# Designing a minibinder against a PhnA family protein

The target was a PhnA family protein from the Terrabacteria group.

Target sequence: MDVRDANGNPLTDGDSVTVIKDLKVKGASGAIKQGTKVKNIRLVEGDHNIDCKVDGFGPMKLKSEFVKKL

Starting minibinder: SEEYEEEEAGPYELVIVFRDEEGNLYRLRVFAESPEMKEFVREWLLDELREVGARELLRRLEEGRNSPAWPKMRLERRRR

This is the structural model for those sequences.
Amino acid sequence: MDVRDANGNPLTDGDSVTVIKDLKVKGASGAIKQGTKVKNIRLVEGDHNIDCKVDGFGPMKLKSEFVKKL
Amino acid sequence: SEEYEEEEAGPYELVIVFRDEEGNLYRLRVFAESPEMKEFVREWLLDELREVGARELLRRLEEGRNSPAWPKMRLERRRR
């Protein structure tokens, strides 16, 4: 599985990333703000290809194109 | 422990049974795509039940259930 961040850098399971723009979350009181750090990601198949946990939002599926590898 | 119970499930499923303030039973089945997502969801569900209670958890589950940014879930209401 070849998953790359917004800058084209390859991602692997367990990586830490930051969110590169505000991400709206249905069912939450706010958006995941740009710069939010997300640790210990897991790569999966599909459109939302990052499984993770985001403080304040819980379990999330993110798109690798909206994150940057730390 | 909280008023909840985890049912045995496969490596890609999490099943939690919990009660609201009125005593209604709910069975939540989560289809995780990895064991790590299963753990992320378990930790979140237990924290939510402890911190905000079943009413708020149910509201969040209902509002988020169709979002592609959330794990797929099935919520079933049971009596007692």

All structures and effects on binding described here were predicted computationally, not measured.

## Variant 1

Glu33Tyr + Ser34Ala + Glu36Ala was expected to reduce affinity sharply. In the starting binder, loop residue Glu33 formed a salt bridge with target Lys61 while lying near the like-charged Asp51. Ser34 grazed the target's Arg42 and Asp51, and Glu36, on helix 1, paired with Arg42. The variant could not be placed reliably. Losing both salt bridges may have mattered, but no single swap could be blamed. The starting design remained the template, the best design so far.

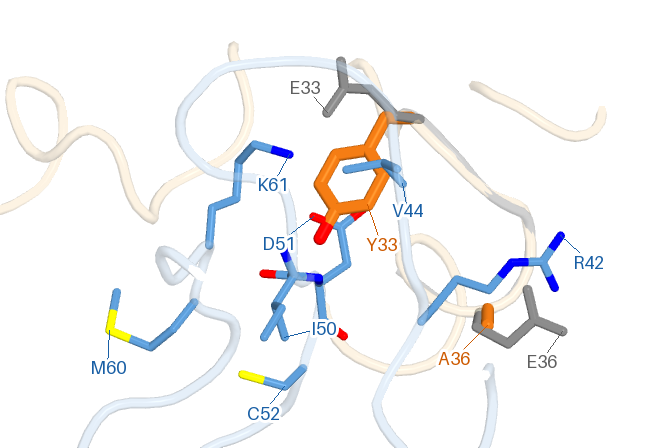
Glu33Tyr and Glu36Ala overlaid on the starting pose near target Arg42, Asp51 and Lys61, with old side chains gray, new ones orange and target residues blue. The close-ups each come from a single predicted structure, whose polar contacts are dashed; the text goes by what most predictions agree on, which may be fewer bonds.

## Variant 2

Val52Gly was predicted to enhance affinity and became the template. This helix 1 position had no lasting contact with the target before or after, but binder Arg60 gained a hydrogen bond to the backbone of target Phe57. Glycine allows backbone angles that valine cannot adopt, so the binder may have settled differently.

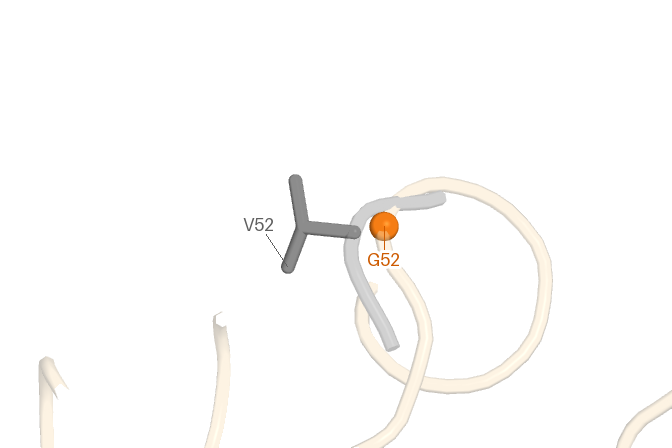
Val52Gly, with no target residue near enough to draw.

## Variant 3

A large drop in predicted affinity followed Phe40Leu, which was discarded. From helix 1, Phe40 had rested against Cys52 and Lys53 on a target strand, and with leucine no convincing complex emerged. Leucine is also hydrophobic, so the site probably needed the size or flat face of a ring.

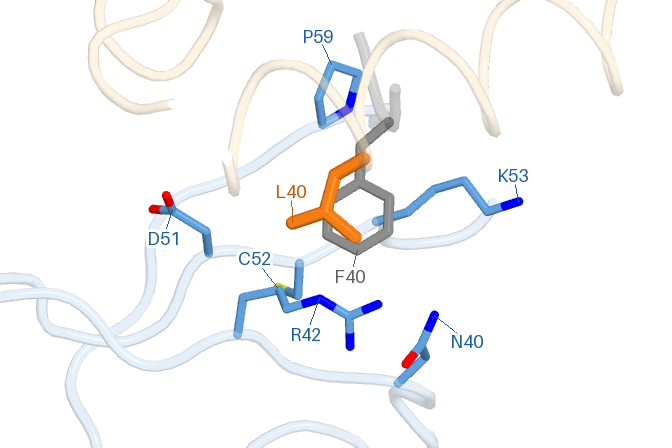
Phe40Leu beside target Asp51, Cys52 and Lys53.

## Variant 4

Glu5Tyr + Glu63Ala + Ala69Asp left expected affinity essentially unchanged, and the template stood. Binder position 5 made no persistent contact either way. On helix 2, Ala63 lay against target Gly27 as the glutamate had. Loop residue Asp69 kept the backbone-to-backbone hydrogen bond with target Lys61 and added a hydrogen bond to His48, with no net benefit in this combination.

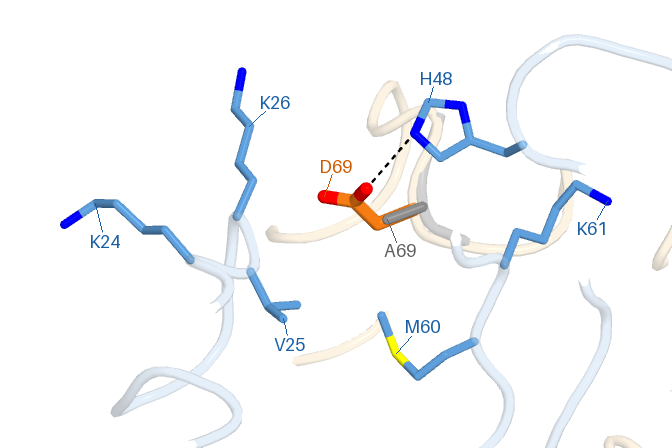
Ala69Asp near target Lys24, His48 and Lys61.

## Variant 5

Leu46Arg + Glu63Ala + Ala69Asp was expected to enhance affinity, and all three swaps were carried forward. Binder Ala63 and Asp69 made the same contacts as in variant 4, while position 46, on helix 1, engaged the target with neither side chain. Either Arg46 helped indirectly, perhaps through charge or helix stability, or Tyr5 had masked a benefit of the shared swaps. The contacts could not distinguish these explanations.

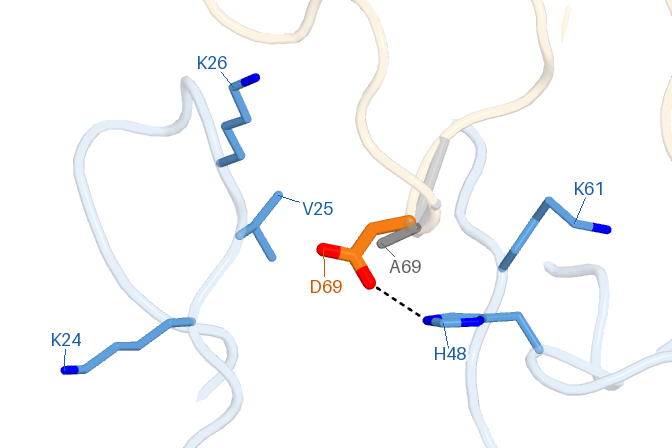
Ala69Asp with target Lys26, His48 and Lys61.

## Variant 6

Ala63Asn + Pro68Thr + Trp70Ile cut predicted affinity severely and was dropped. The template's Ala63, Pro68 and Trp70 had touched target Gly27, His48 and Met60, respectively, whereas the variant had no dependable binding mode. Removing a rigid proline and a large ring together may have loosened the loop whose backbone bonded to target Lys61.

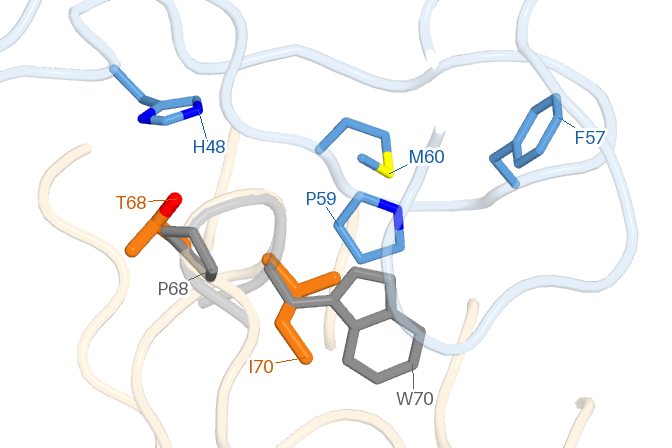
Trp70Ile and Pro68Thr near target His48, Pro59 and Met60.

## Variant 7

Glu33Asp + Met37Ala + Phe40Trp was also expected to weaken binding greatly, so the template was retained. Binder Glu33 had contacted target Val44 and Lys61, Met37 had covered Asp51, and Phe40 had met Cys52 and Lys53. The variant's position on the target was uncertain. Aspartate kept a negative charge with less reach, and alanine removed much of a packing surface, but neither effect was separated from that of the larger ring.

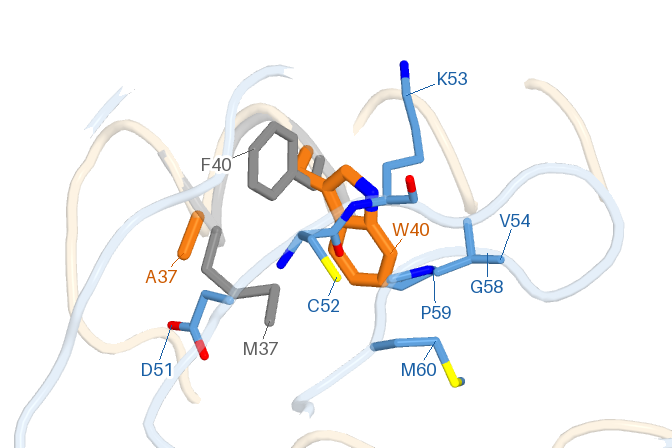
Phe40Trp and Met37Ala superimposed on the template's pose near target Asp51, Cys52, Lys53 and Pro59.

## Variant 8

With Glu36Val, expected affinity rose, and the swap entered the template. Valine gave up the salt bridge to target Arg42 but still leaned on that residue, and binder Met37 gained contact with target Pro59. Exposed salt bridges often contribute little because water competes for both charges. A compact nonpolar group may have let helix 1 seat better.

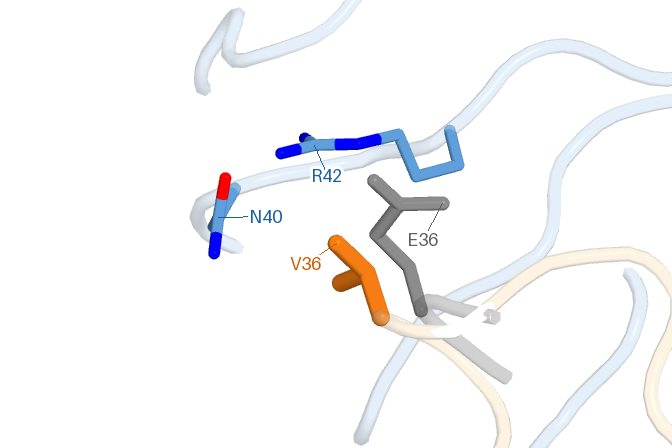
Glu36Val beside target Asn40 and Arg42.

## Variant 9

Tyr4Glu made no appreciable difference to predicted affinity and was not kept. Neither side chain at this loop position near the binder's N-terminus had a consistent partner on the target, which probably explained the tolerance.

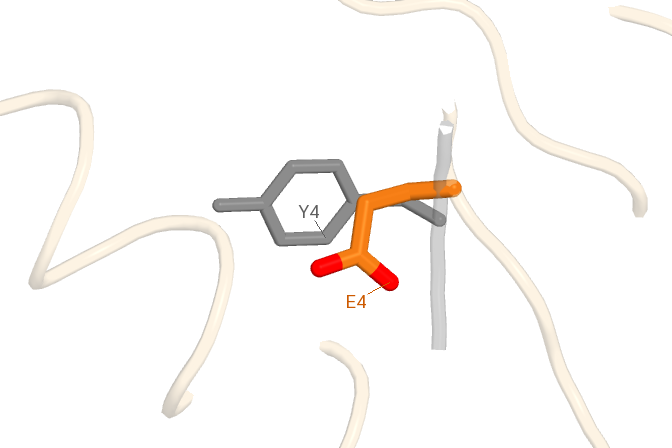
Tyr4Glu, with no target residue within drawing range.

## Variant 10

Trp44Tyr was computed to enhance affinity and was adopted. On helix 1, the tyrosine covered target Gly58 and Pro59, as tryptophan had. Glycine leaves the backbone accessible and proline stacks well with rings, so either aromatic suited this patch. Binder Trp70 lost its contact with target Met60, however, and the contacts offered no clear reason for the gain.

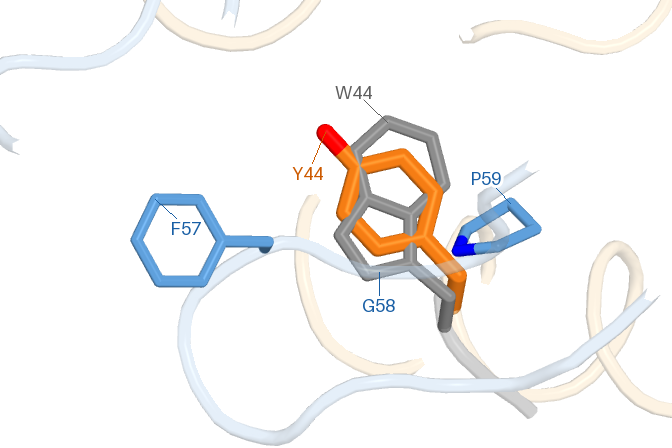
Trp44Tyr against target Phe57, Gly58 and Pro59.

## Variant 11

Glu33Thr + Phe40Trp + Asp69Lys was expected to enhance affinity and became the template. Binder Thr33 stayed against target Val44 and hydrogen-bonded to both Asp51 and Lys61, replacing a salt bridge that had come with charge repulsion. Trp40 spanned target Asp51, Cys52 and Lys53, where phenylalanine had spanned Asn40, Cys52 and Lys53. Lys69 kept the backbone bond to target Lys61 but left His48 and Met60 to lie along Lys24 and bond to its backbone.

Elsewhere, binder Ser34 now bonded to target Asp51 through both backbone and side chain, and the backbone of Arg65 bonded to target Lys26. This richer network plausibly explained the gain, though no swap could be credited alone. Trp40 was evidently not enough by itself to account for the loss in variant 7.

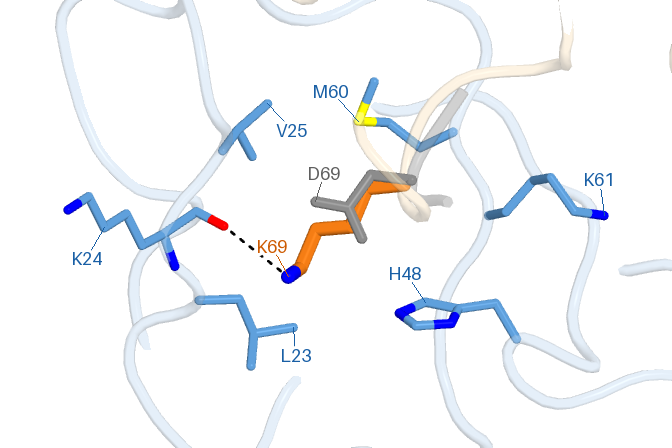
Asp69Lys near target Lys24, His48, Met60 and Lys61.

## Variant 12

Predicted affinity fell steeply with Gly64Leu, and glycine was retained. On helix 2, Gly64 had just brushed the target loop at Lys26 and Gly27, and leucine made similarly slight contact with Val25 and Lys26. Binder Trp70 reached target Pro59, but hydrogen bonds were lost from Thr33 to target Lys61, from the Ser34 backbone to Asp51, and from the Arg65 backbone to Lys26. The added bulk or altered backbone preference probably shifted the whole binder.

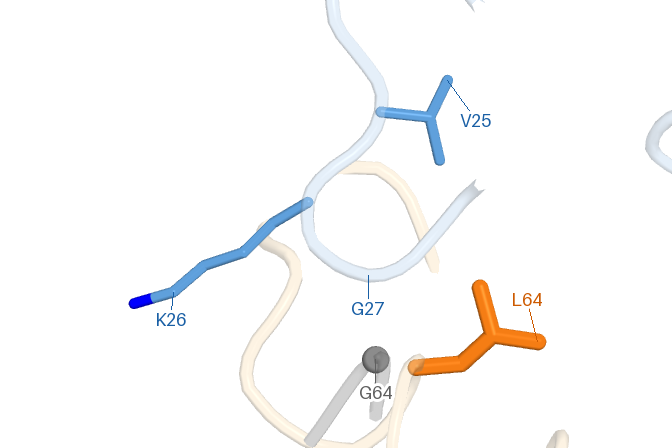
Gly64Leu beside target Val25, Lys26 and Gly27.

## Variant 13

Trp40Arg + Tyr44Asn + Arg65Leu was expected to reduce affinity drastically and was set aside. It stripped helix 1 of the rings covering target Asp51 to Lys53 and Gly58 to Pro59, and no trustworthy complex was found. Those losses seemed likelier causes than the swap at binder position 65, whose bond to target Lys26 had used the backbone.

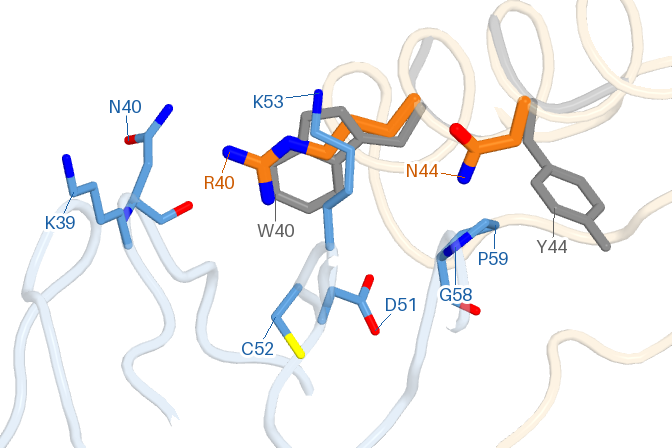
Trp40Arg and Tyr44Asn overlaid on the template's pose near target Cys52, Lys53, Gly58 and Pro59.

## Variant 14

Arg65Lys + Lys69Asp + Pro71Ala brought a large predicted loss of affinity, leaving the template in place. Binder Lys65 no longer held target Lys26. Asp69 touched target Met60 but lost the bonds to Lys24 and Lys61, and Ala71 lacked the proline's faint contacts with Pro59 and Lys61. Binder Trp40 gained target Pro59, while Ala63 left Gly27 and the Ser34 backbone released Asp51. Asp69 had bonded to Lys61 in earlier templates, so the combination probably disturbed the loop's shape.

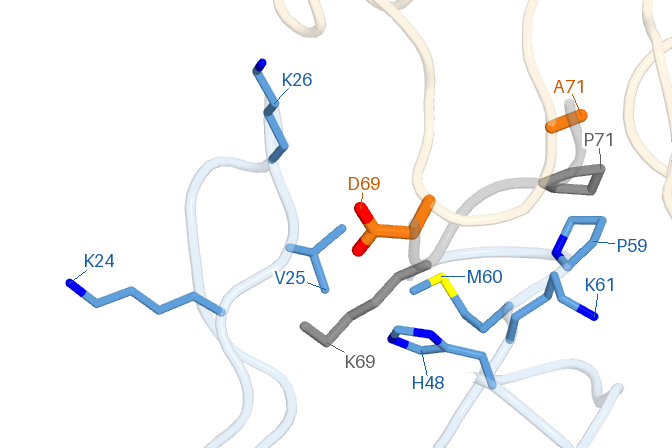
Lys69Asp and Pro71Ala near target Lys24, Pro59, Met60 and Lys61.

## Variant 15

Ser34Asn alone was expected to reduce affinity greatly and was not carried forward. The asparagine still hydrogen-bonded to target Asp51 and now touched Arg42, but its backbone bond to Asp51 was gone. So were the bonds from binder Thr33 to target Lys61 and from Arg65 to Lys26. Serine's small size apparently allowed the loop to approach closely enough for the surrounding network to form.

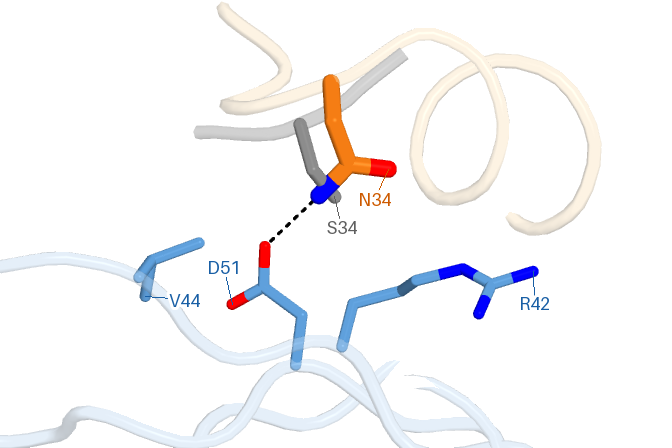
Ser34Asn with target Arg42, Val44 and Asp51.

## Variant 16

Trp40Arg + Lys69Glu + Trp70Phe lowered predicted affinity markedly, and the template was kept. The replaced residues had engaged target Asp51 to Lys53, Lys24 and Lys61, and Met60, respectively. The variant found no well-defined placement. As in variant 13, arginine put a flexible positive group where a ring had met target Lys53, a plausible liability that was not tested alone.

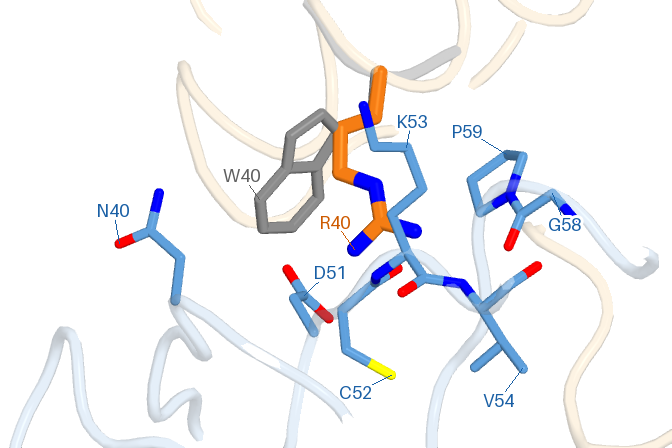
Trp40Arg superimposed on the template's pose near target Asp51, Cys52 and Lys53.

## Variant 17

Trp40Phe + Ala63Gln + Pro71Met was expected to cost a great deal of affinity and was dropped. Binder Trp40 had covered target Asp51 to Lys53, Ala63 had met Gly27, and Pro71 had skimmed Pro59 and Lys61. No credible arrangement remained. Earlier designs had accommodated both Phe40 and a long glutamate at 63, so suspicion fell on the lost proline, also replaced in variant 14, or on the combination.

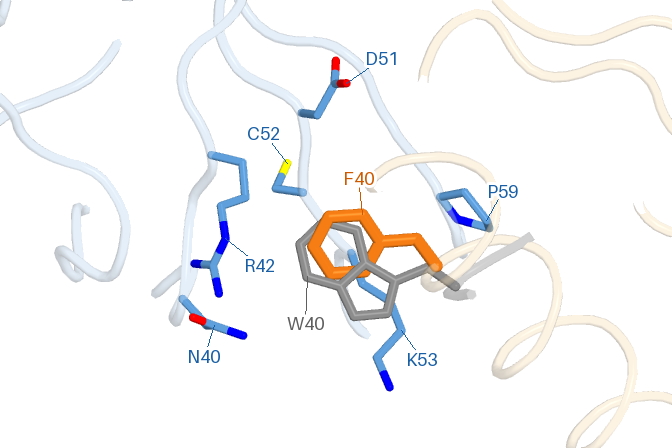
Trp40Phe beside target Asp51, Cys52, Lys53 and Pro59.

## Variant 18

For Thr33Val + Val36Phe + Ser67Arg, expected affinity was far below the template's, and the swaps were discarded. The variant could not be positioned with any certainty. Valine lacked the hydroxyl that binder Thr33 offered target Asp51 and Lys61, and phenylalanine may have crowded Arg42. Arginine added a positive charge where binder Ser67 had touched target Lys26. Any of these could have contributed.

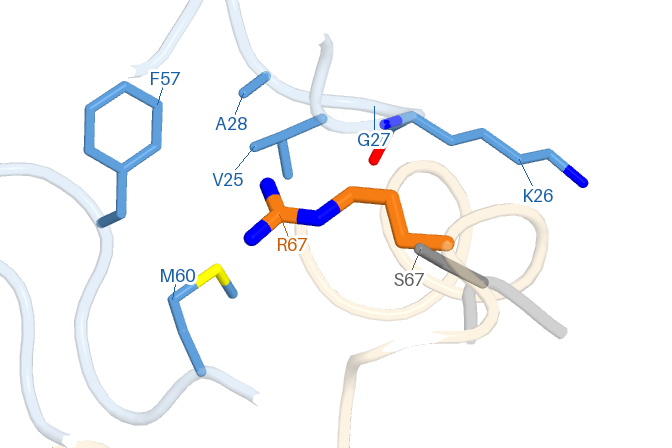
Ser67Arg overlaid on the template's pose near target Val25, Lys26 and Gly27.

## The best design and what the target favored

Variant 11 was the best design, with a confidently modelled interface and much higher predicted affinity than the start. Relative to the starting binder, it carried Glu33Thr + Glu36Val + Phe40Trp + Trp44Tyr + Leu46Arg + Val52Gly + Glu63Ala + Ala69Lys.

Final sequence: SEEYEEEEAGPYELVIVFRDEEGNLYRLRVFATSPVMKEWVREYLRDELREGGARELLRRLEAGRNSPKWPKMRLERRRR

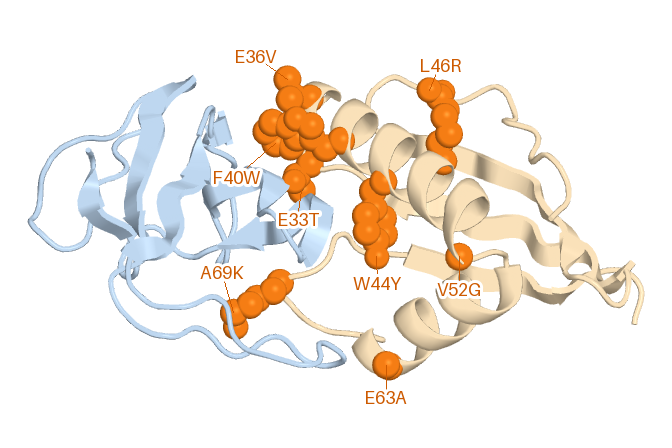
The final complex, with the target pale blue, the binder pale orange and side chains that differ from the start shown as orange spheres.

Along binder helix 1, the predictions favored aromatic and nonpolar side chains against the target's strands. Position 40 suited a ring, ultimately tryptophan, over target Asp51 to Lys53, and position 44 preferred tyrosine over Gly58 and Pro59. Binder Met37 and Val41 also met Pro59, while Glu43 paired with Lys53. At binder position 36, valine against target Arg42 was preferred to a salt bridge. Just before the helix, the small hydroxyl residues Thr33 and Ser34 both bonded to target Asp51, with Thr33 also reaching Lys61.

On the other side of the interface, the predictions favored a close backbone fit. Binder Ala63 lay against target Gly27, Arg65 and Ser67 met Lys26, and Lys69 joined Lys24 and Lys61. Binder Pro68 and Trp70 rested on target His48 and Met60. Away from the contacts, glycine was preferred to valine at binder position 52.

The clearest things to avoid were leucine at binder position 40 and extra bulk at 34 or 64, each of which sharply reduced predicted affinity alone. Combined swaps also argued, less directly, against arginine at 40, removing the hydroxyl at 33, and replacing Pro68, Trp70 or Pro71.